Nanobody variants against a bacterial transcriptional regulator

Target, a bacterial transcriptional regulator: MTKEDAGSPPAGEGEKTPLIEYPSVYTFKVMGAQGAGFVEHVRELFKRFLGTELSPDSIREQPSSKGKYVSLSVSVYLLSEEQRRAIYDGLHKDERVIYYL

Starting nanobody: QVQLQESGGGLVQAGGSLRLSCAASGRTSSIRRMGWYRQAPGKEREFVATILRDGYTLYADSVKGRFTISRDNAKNTVYLQMNSLKPEDTAVYYCAALYVEYDDDDDEFEPSDYWGQGTQVTVSS

A model of the two together, with the target as the first chain:
Amino acid sequence: MTKEDAGSPPAGEGEKTPLIEYPSVYTFKVMGAQGAGFVEHVRELFKRFLGTELSPDSIREQPSSKGKYVSLSVSVYLLSEEQRRAIYDGLHKDERVIYYL
Amino acid sequence: QVQLQESGGGLVQAGGSLRLSCAASGRTSSIRRMGWYRQAPGKEREFVATILRDGYTLYADSVKGRFTISRDNAKNTVYLQMNSLKPEDTAVYYCAALYVEYDDDDDEFEPSDYWGQGTQVTVSS
């Protein structure tokens, strides 16, 4: 009985993302400190990313278990992979966004 | 819950290359993002690169095109390939992991950061 060599770990995984068909609805998770108008801040941030206002029901918020953070699930009608990447870059650079997924 | 062990630091001449490794152990299934930060003497710790679970990568402007972050899921290990190194890259490099624990129905979460001990990278001119 012959065993195959299992030495083929993936490399460069950042180049192969799941295939997303565009346009489509995509949900970003964006986390910041609880309070101080974080929901409004994120709504304005995405308005700048998209050039239009998000609908009122595009954001679902959820506090962290200990109440220090809030997670926002932001549903966005994305037009392209370039737009998705630009949004992640903007989230990374924003001073109030503590975590993003 | 999670332990991070860095390796691969050292002394290298300008223009050279170095590869850092960060192995994660413990409850690694809840790690949602891993990345590299660095801190030069007298400066604040700064972002270098990150990789999310779905493979999306992001880099600081100062390292784009020279550094590549990658991941081996079977080994729970993240790598930073650093090419075309400059004296300005001299710093202690830290691995970081964002650990997010969700409850059973995804209604609540608790994020935590874990950090490695740091590894020194010194680039001589």

The site combined a helix, several strands and nearby loops. The nanobody's CDR2 lay against the target helix bearing Arg84, Arg85 and Tyr88, while CDR1 met the target's terminal Tyr100 and Leu101. CDR3 covered target Met31, Tyr69 and Tyr99 and reached the loop around Ser65. Numbering is sequential along each chain, without an antibody scheme. All structures and binding effects here were computed, not measured.

1. Under T57S+F109L, predicted binding was about the same, and the start remained the current lead. Binder position 57 made no steady contact either way. Binder Phe109 had packed against target Met31, Val70 and Ser71 and hydrogen-bonded to Ser65, which leucine only grazed. The pose shifted, and new contacts with target Pro63 may have compensated.

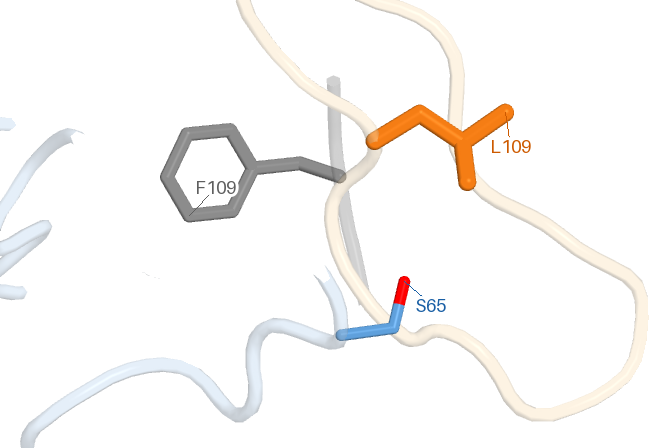
F109L beside target Ser65, with the old side chain gray, the new one orange and target residues blue. Throughout, dashed lines are the polar contacts of just the one model drawn; only those that persist from model to model count as bonds in the text.

2. The L98V+E110I variant showed greatly reduced predicted binding. Binder Leu98 had rested on target Tyr99, and binder Glu110 had hydrogen-bonded to the target backbone at Ser65 and Lys66. Valine has less reach and isoleucine no polar group, but without a reliable pose the cause stayed open.

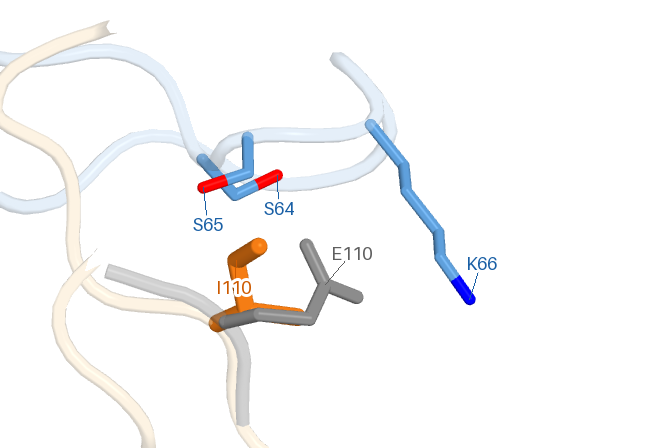
E110I near target Ser64, Ser65 and Lys66.

3. Binding was modelled for T50K+D54I, which hurt it. Binder Thr50 had brushed target Tyr100, and binder Asp54 had formed a salt bridge with target Arg84. The variant could not be placed with confidence; adding positive charge near an arginine-bearing helix may have been unfavorable.

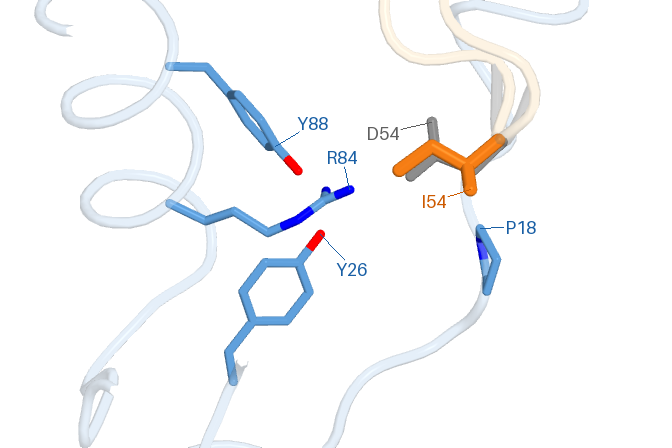
D54I near target Tyr26, Arg84 and Tyr88.

4. Under D105N+D113E, predicted binding was better, and this became the current lead. Binder position 105 had no steady contact before or after, while Glu113 kept aspartate's hydrogen bond and packing with target Tyr99. Its extra methylene may have allowed the shift that brought binder Leu98 onto target Leu101 and binder Val100 onto target Met31, though neither change was isolated.

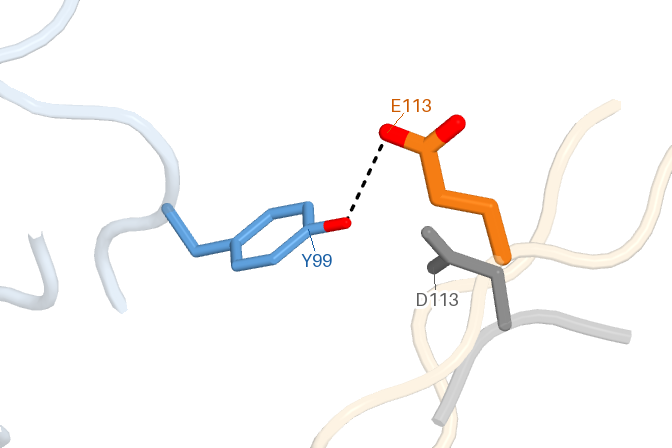
D113E beside target Tyr99.

5. The R33W+R53F variant showed reduced predicted binding. Binder Arg33 had packed against target Tyr100 and hydrogen-bonded to its backbone, whereas tryptophan hardly reached it. Binder Phe53 gained a contact with target Leu101, but binder Leu52 and Leu98 lost theirs as the pose moved, apparently a poor trade.

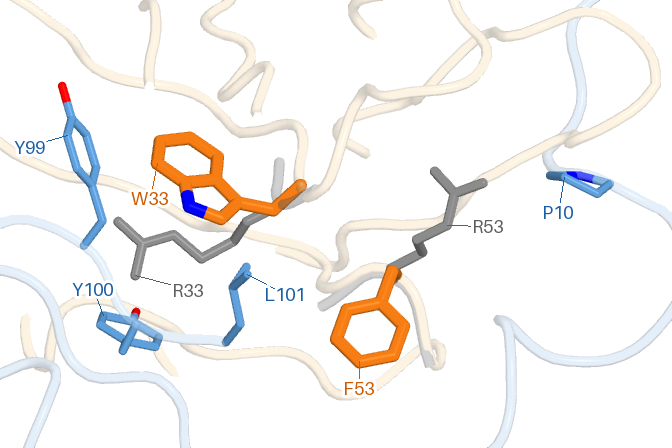
R33W+R53F near target Tyr99, Tyr100 and Leu101.

6. Binding was modelled for D54S+Y56I, which helped, and both changes were carried forward. At binder position 54, a hydrogen bond to target Arg84 replaced the salt bridge, and a bond to target Tyr26 disappeared. Binder Ile56 packed against target Arg84, Arg85 and Tyr88 as tyrosine had. The smaller pair may have seated CDR2 better, since binder Leu58 now reached that tyrosine too.

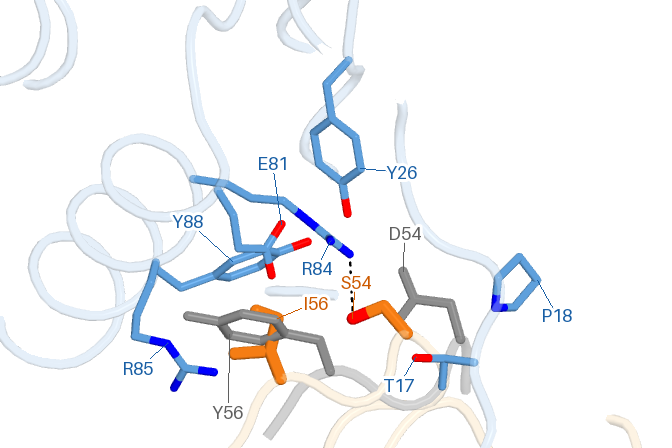
D54S+Y56I near target Tyr26, Arg84, Arg85 and Tyr88.

7. Under T57N+F109G, predicted binding was worse. Binder Asn57 gained a backbone hydrogen bond to target Arg85, but Gly109 gave up the packing against target Met31, Ser64 and Ser71. Since leucine had been tolerated earlier, this position probably needed some hydrophobic bulk, though not necessarily a ring.

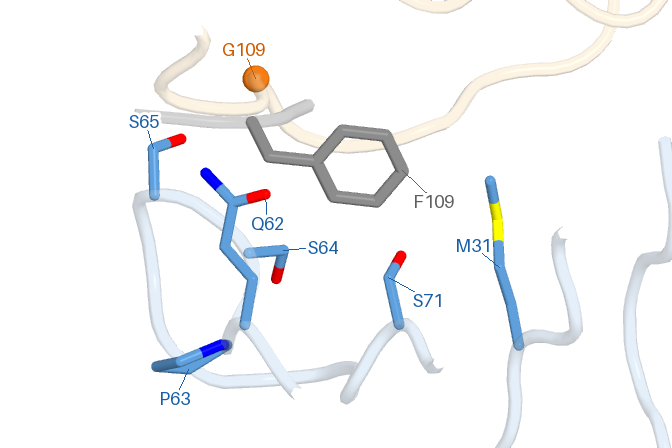
F109G near target Met31, Ser64, Ser65 and Ser71.

8. The R33T variant showed improved predicted binding and became the current lead. Binder Arg33 had hydrogen-bonded to and packed against target Tyr100, while threonine only skimmed that residue and Leu101. The contacts did not explain the gain, though a short side chain may have been easier to accommodate.

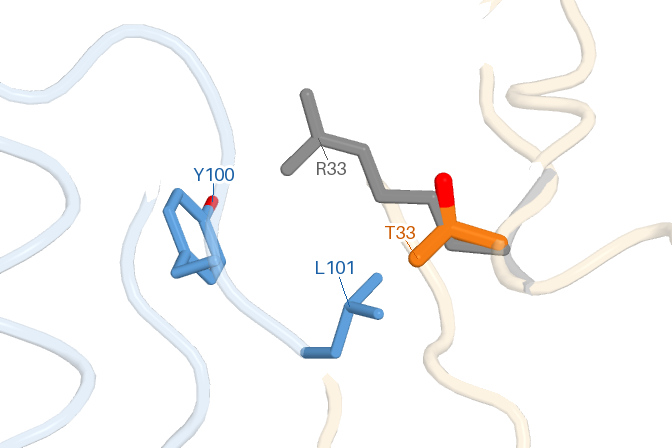
R33T beside target Tyr100 and Leu101.

9. Binding was modelled for L52W, which hurt it badly. Binder Leu52 had nestled among target Tyr88, Tyr100 and Leu101. No dependable pose emerged with tryptophan, whose indole was probably too large for that hydrophobic space.

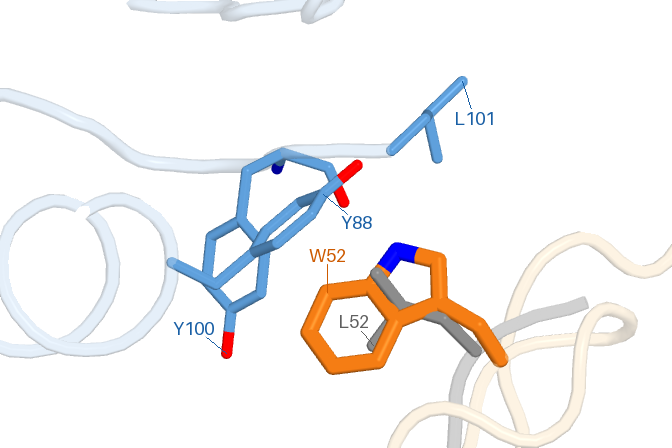
L52W among target Tyr88, Tyr100 and Leu101.

10. Under R32K+Y102D, predicted binding was essentially unaffected, and neither change was kept. Binder Lys32 lay against target Leu101 as arginine had, plausibly through its similar aliphatic stem. Binder Tyr102 had only glanced off target Lys29, Met31 and Leu101, so little was lost when aspartate made no steady contact.

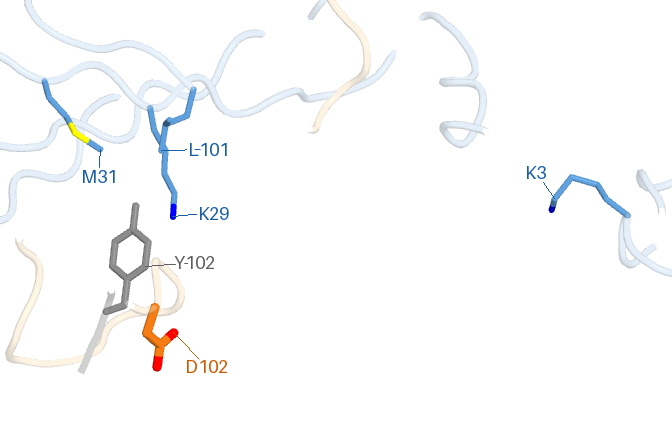
Y102D near target Lys29, Met31 and Leu101.

11. The L52G+P111N variant showed far weaker predicted binding, with no trustworthy pose. Glycine removed the binder leucine that met target Tyr88, Tyr100 and Leu101, and asparagine replaced a proline lying against target Tyr69 and Tyr99. Either loss of nonpolar packing could have been responsible.

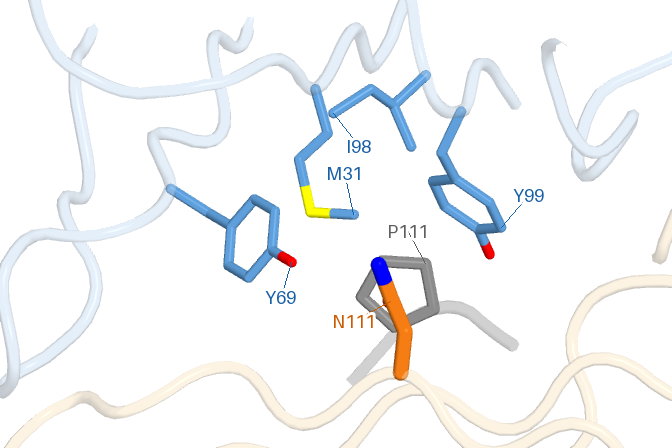
P111N near target Tyr69 and Tyr99.

12. Binding was modelled for Y102D+E113D, which hurt it severely and left the pose uncertain. Y102D had been tolerated in variant 10, so suspicion fell on shortening binder Glu113, the hydrogen-bond partner of target Tyr99. Aspartate had made that bond in the starting design, however, so context probably mattered.

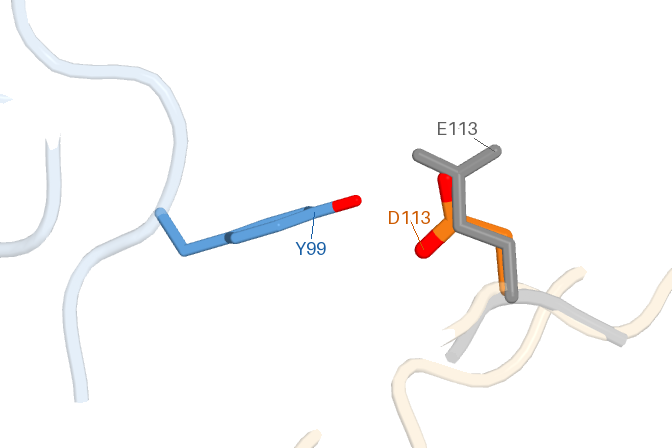
E113D beside target Tyr99.

13. Under I56Y+L58I, predicted binding was far worse. Binder Tyr56 kept target Arg85 and Tyr88 but lost Arg84, while binder Ile58 traded target Tyr88 and Asp89 for His92. Ring bulk at one position and branching near the backbone at the other may have unseated CDR2.

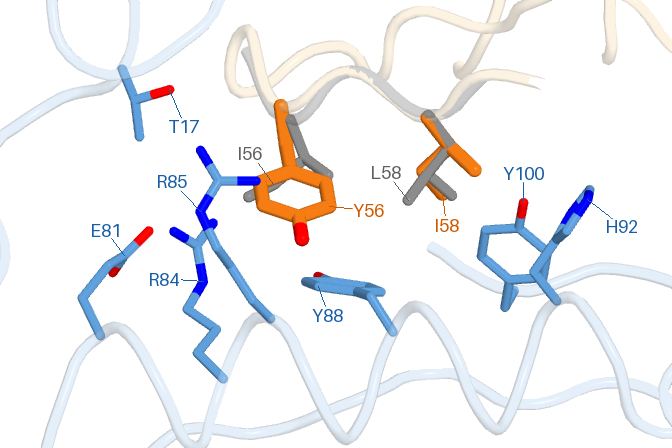
I56Y+L58I near target Arg84, Arg85, Tyr88 and His92.

14. The T33L+E108L variant showed sharply reduced predicted binding. In a shifted pose, binder position 33 exchanged faint contacts with target Tyr100 and Leu101 for one with Ile98. Binder Leu108 settled on target Met31, whereas glutamate had grazed target Pro63 and Ser65. These contacts did not account for so large a loss.

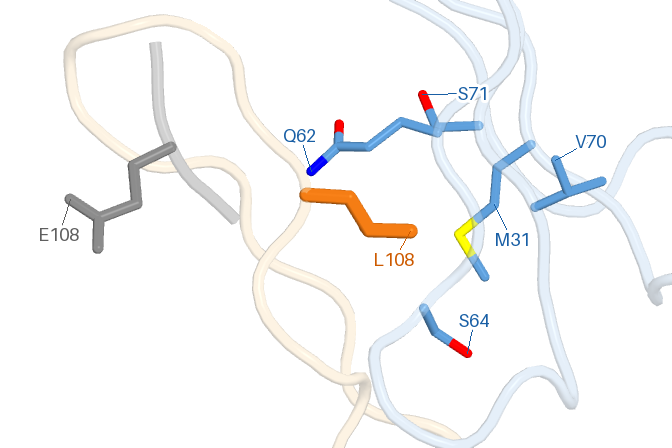
E108L near target Met31, Val70 and Ser71.

15. Binding was modelled for D107V, which hurt it greatly. Binder Asp107 had leaned on target Pro63, and valine yielded no convincing pose. That modest contact hardly explained the drop; aspartate may have supported the shape or solvation of CDR3.

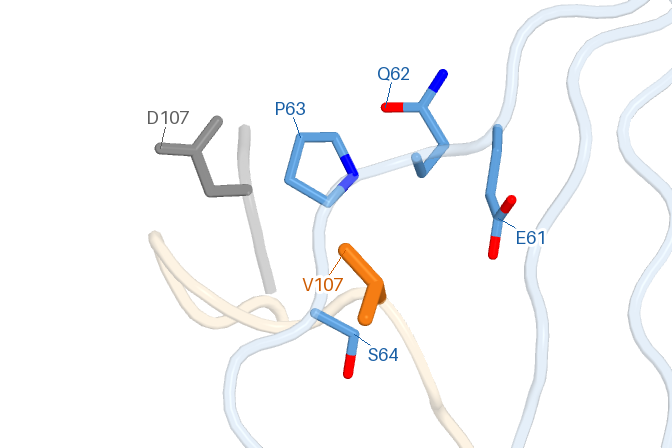
D107V near target Gln62, Pro63 and Ser64.

16. Under S54K+Y102L, predicted binding was much worse, and the pose was unresolved. Binder Ser54 had made a backbone hydrogen bond to target Thr17, while binder Tyr102 had been peripheral. A long, positive lysine near target Arg84 seemed the likelier problem, but it was not tested alone.

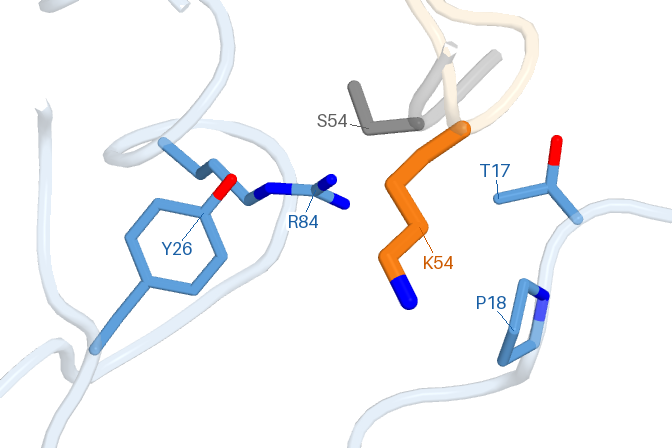
S54K near target Thr17, Tyr26 and Arg84.

17. The I56Y+N105D variant showed reduced predicted binding. Binder position 105 again made no steady contact. Binder Tyr56 lost target Arg84, as in variant 13, and binder Leu52 slipped off target Tyr100. The recurrence suggested that compact isoleucine fitted the helix better.

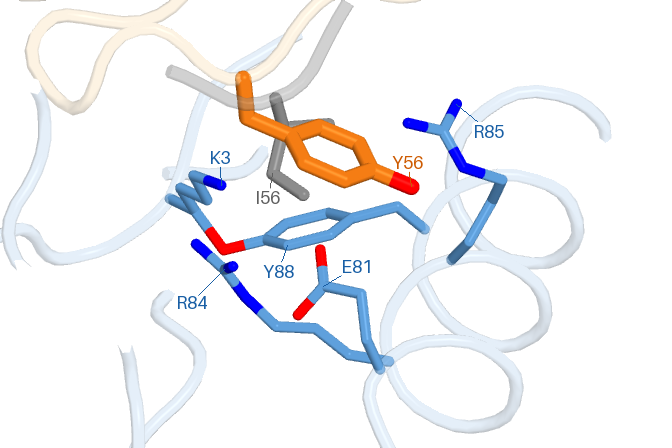
I56Y near target Arg84, Arg85 and Tyr88.

18. Binding was modelled for R32N+Y102I, which weakened it greatly. Binder Asn32 still met target Leu101, while Ile102 lost tyrosine's light contacts. The pose moved and binder Leu52 parted from target Leu101, a possible cause that could not be assigned to either change.

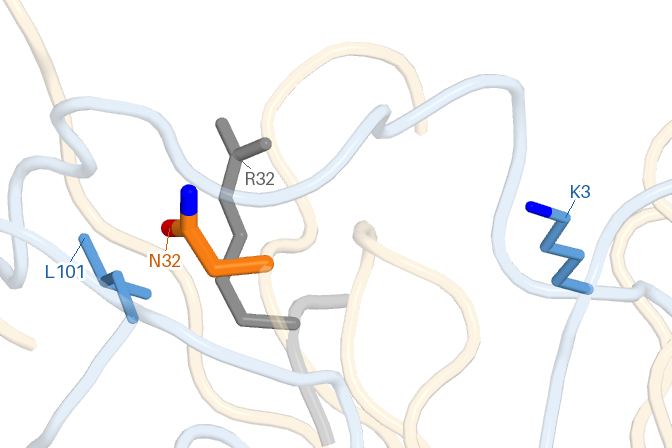
R32N near target Lys3 and Leu101.

The best design was variant 8, carrying R33T+D54S+Y56I+D105N+D113E. Its predicted binding was far better than the start's, and its interface was modelled with moderate confidence.

Final nanobody: QVQLQESGGGLVQAGGSLRLSCAASGRTSSIRTMGWYRQAPGKEREFVATILRSGITLYADSVKGRFTISRDNAKNTVYLQMNSLKPEDTAVYYCAALYVEYDDNDDEFEPSEYWGQGTQVTVSS

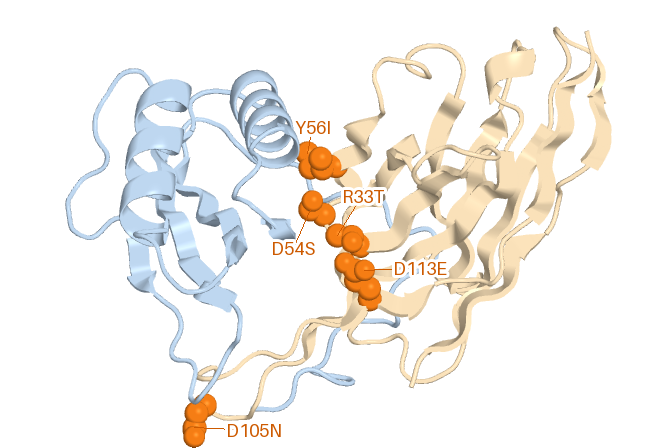
The final complex, with the target pale blue, the binder pale orange and side chains that differ from the start as orange spheres.

Against this target, the predictions favored medium-sized aliphatic side chains in CDR2: binder Leu52 among target Tyr88, Tyr100 and Leu101, and binder Ile56 and Leu58 along the helix. Nearby they favored small polar residues, clearly binder Thr33 and more tentatively Ser54, and tolerated either arginine or lysine at binder position 32.

In CDR3, the favored arrangement placed hydrophobic bulk at binder position 109 against target Met31, gathered binder Leu98, Pro111 and the hydrogen-bonding Glu113 around target Tyr99, and retained binder Asp107. The clearest things to avoid in the binder were tryptophan at 52 and valine at 107. Paired changes also argued against glycine at 52 or 109, lysine at 50 or 54, tyrosine at 56 and larger hydrophobic residues at 33.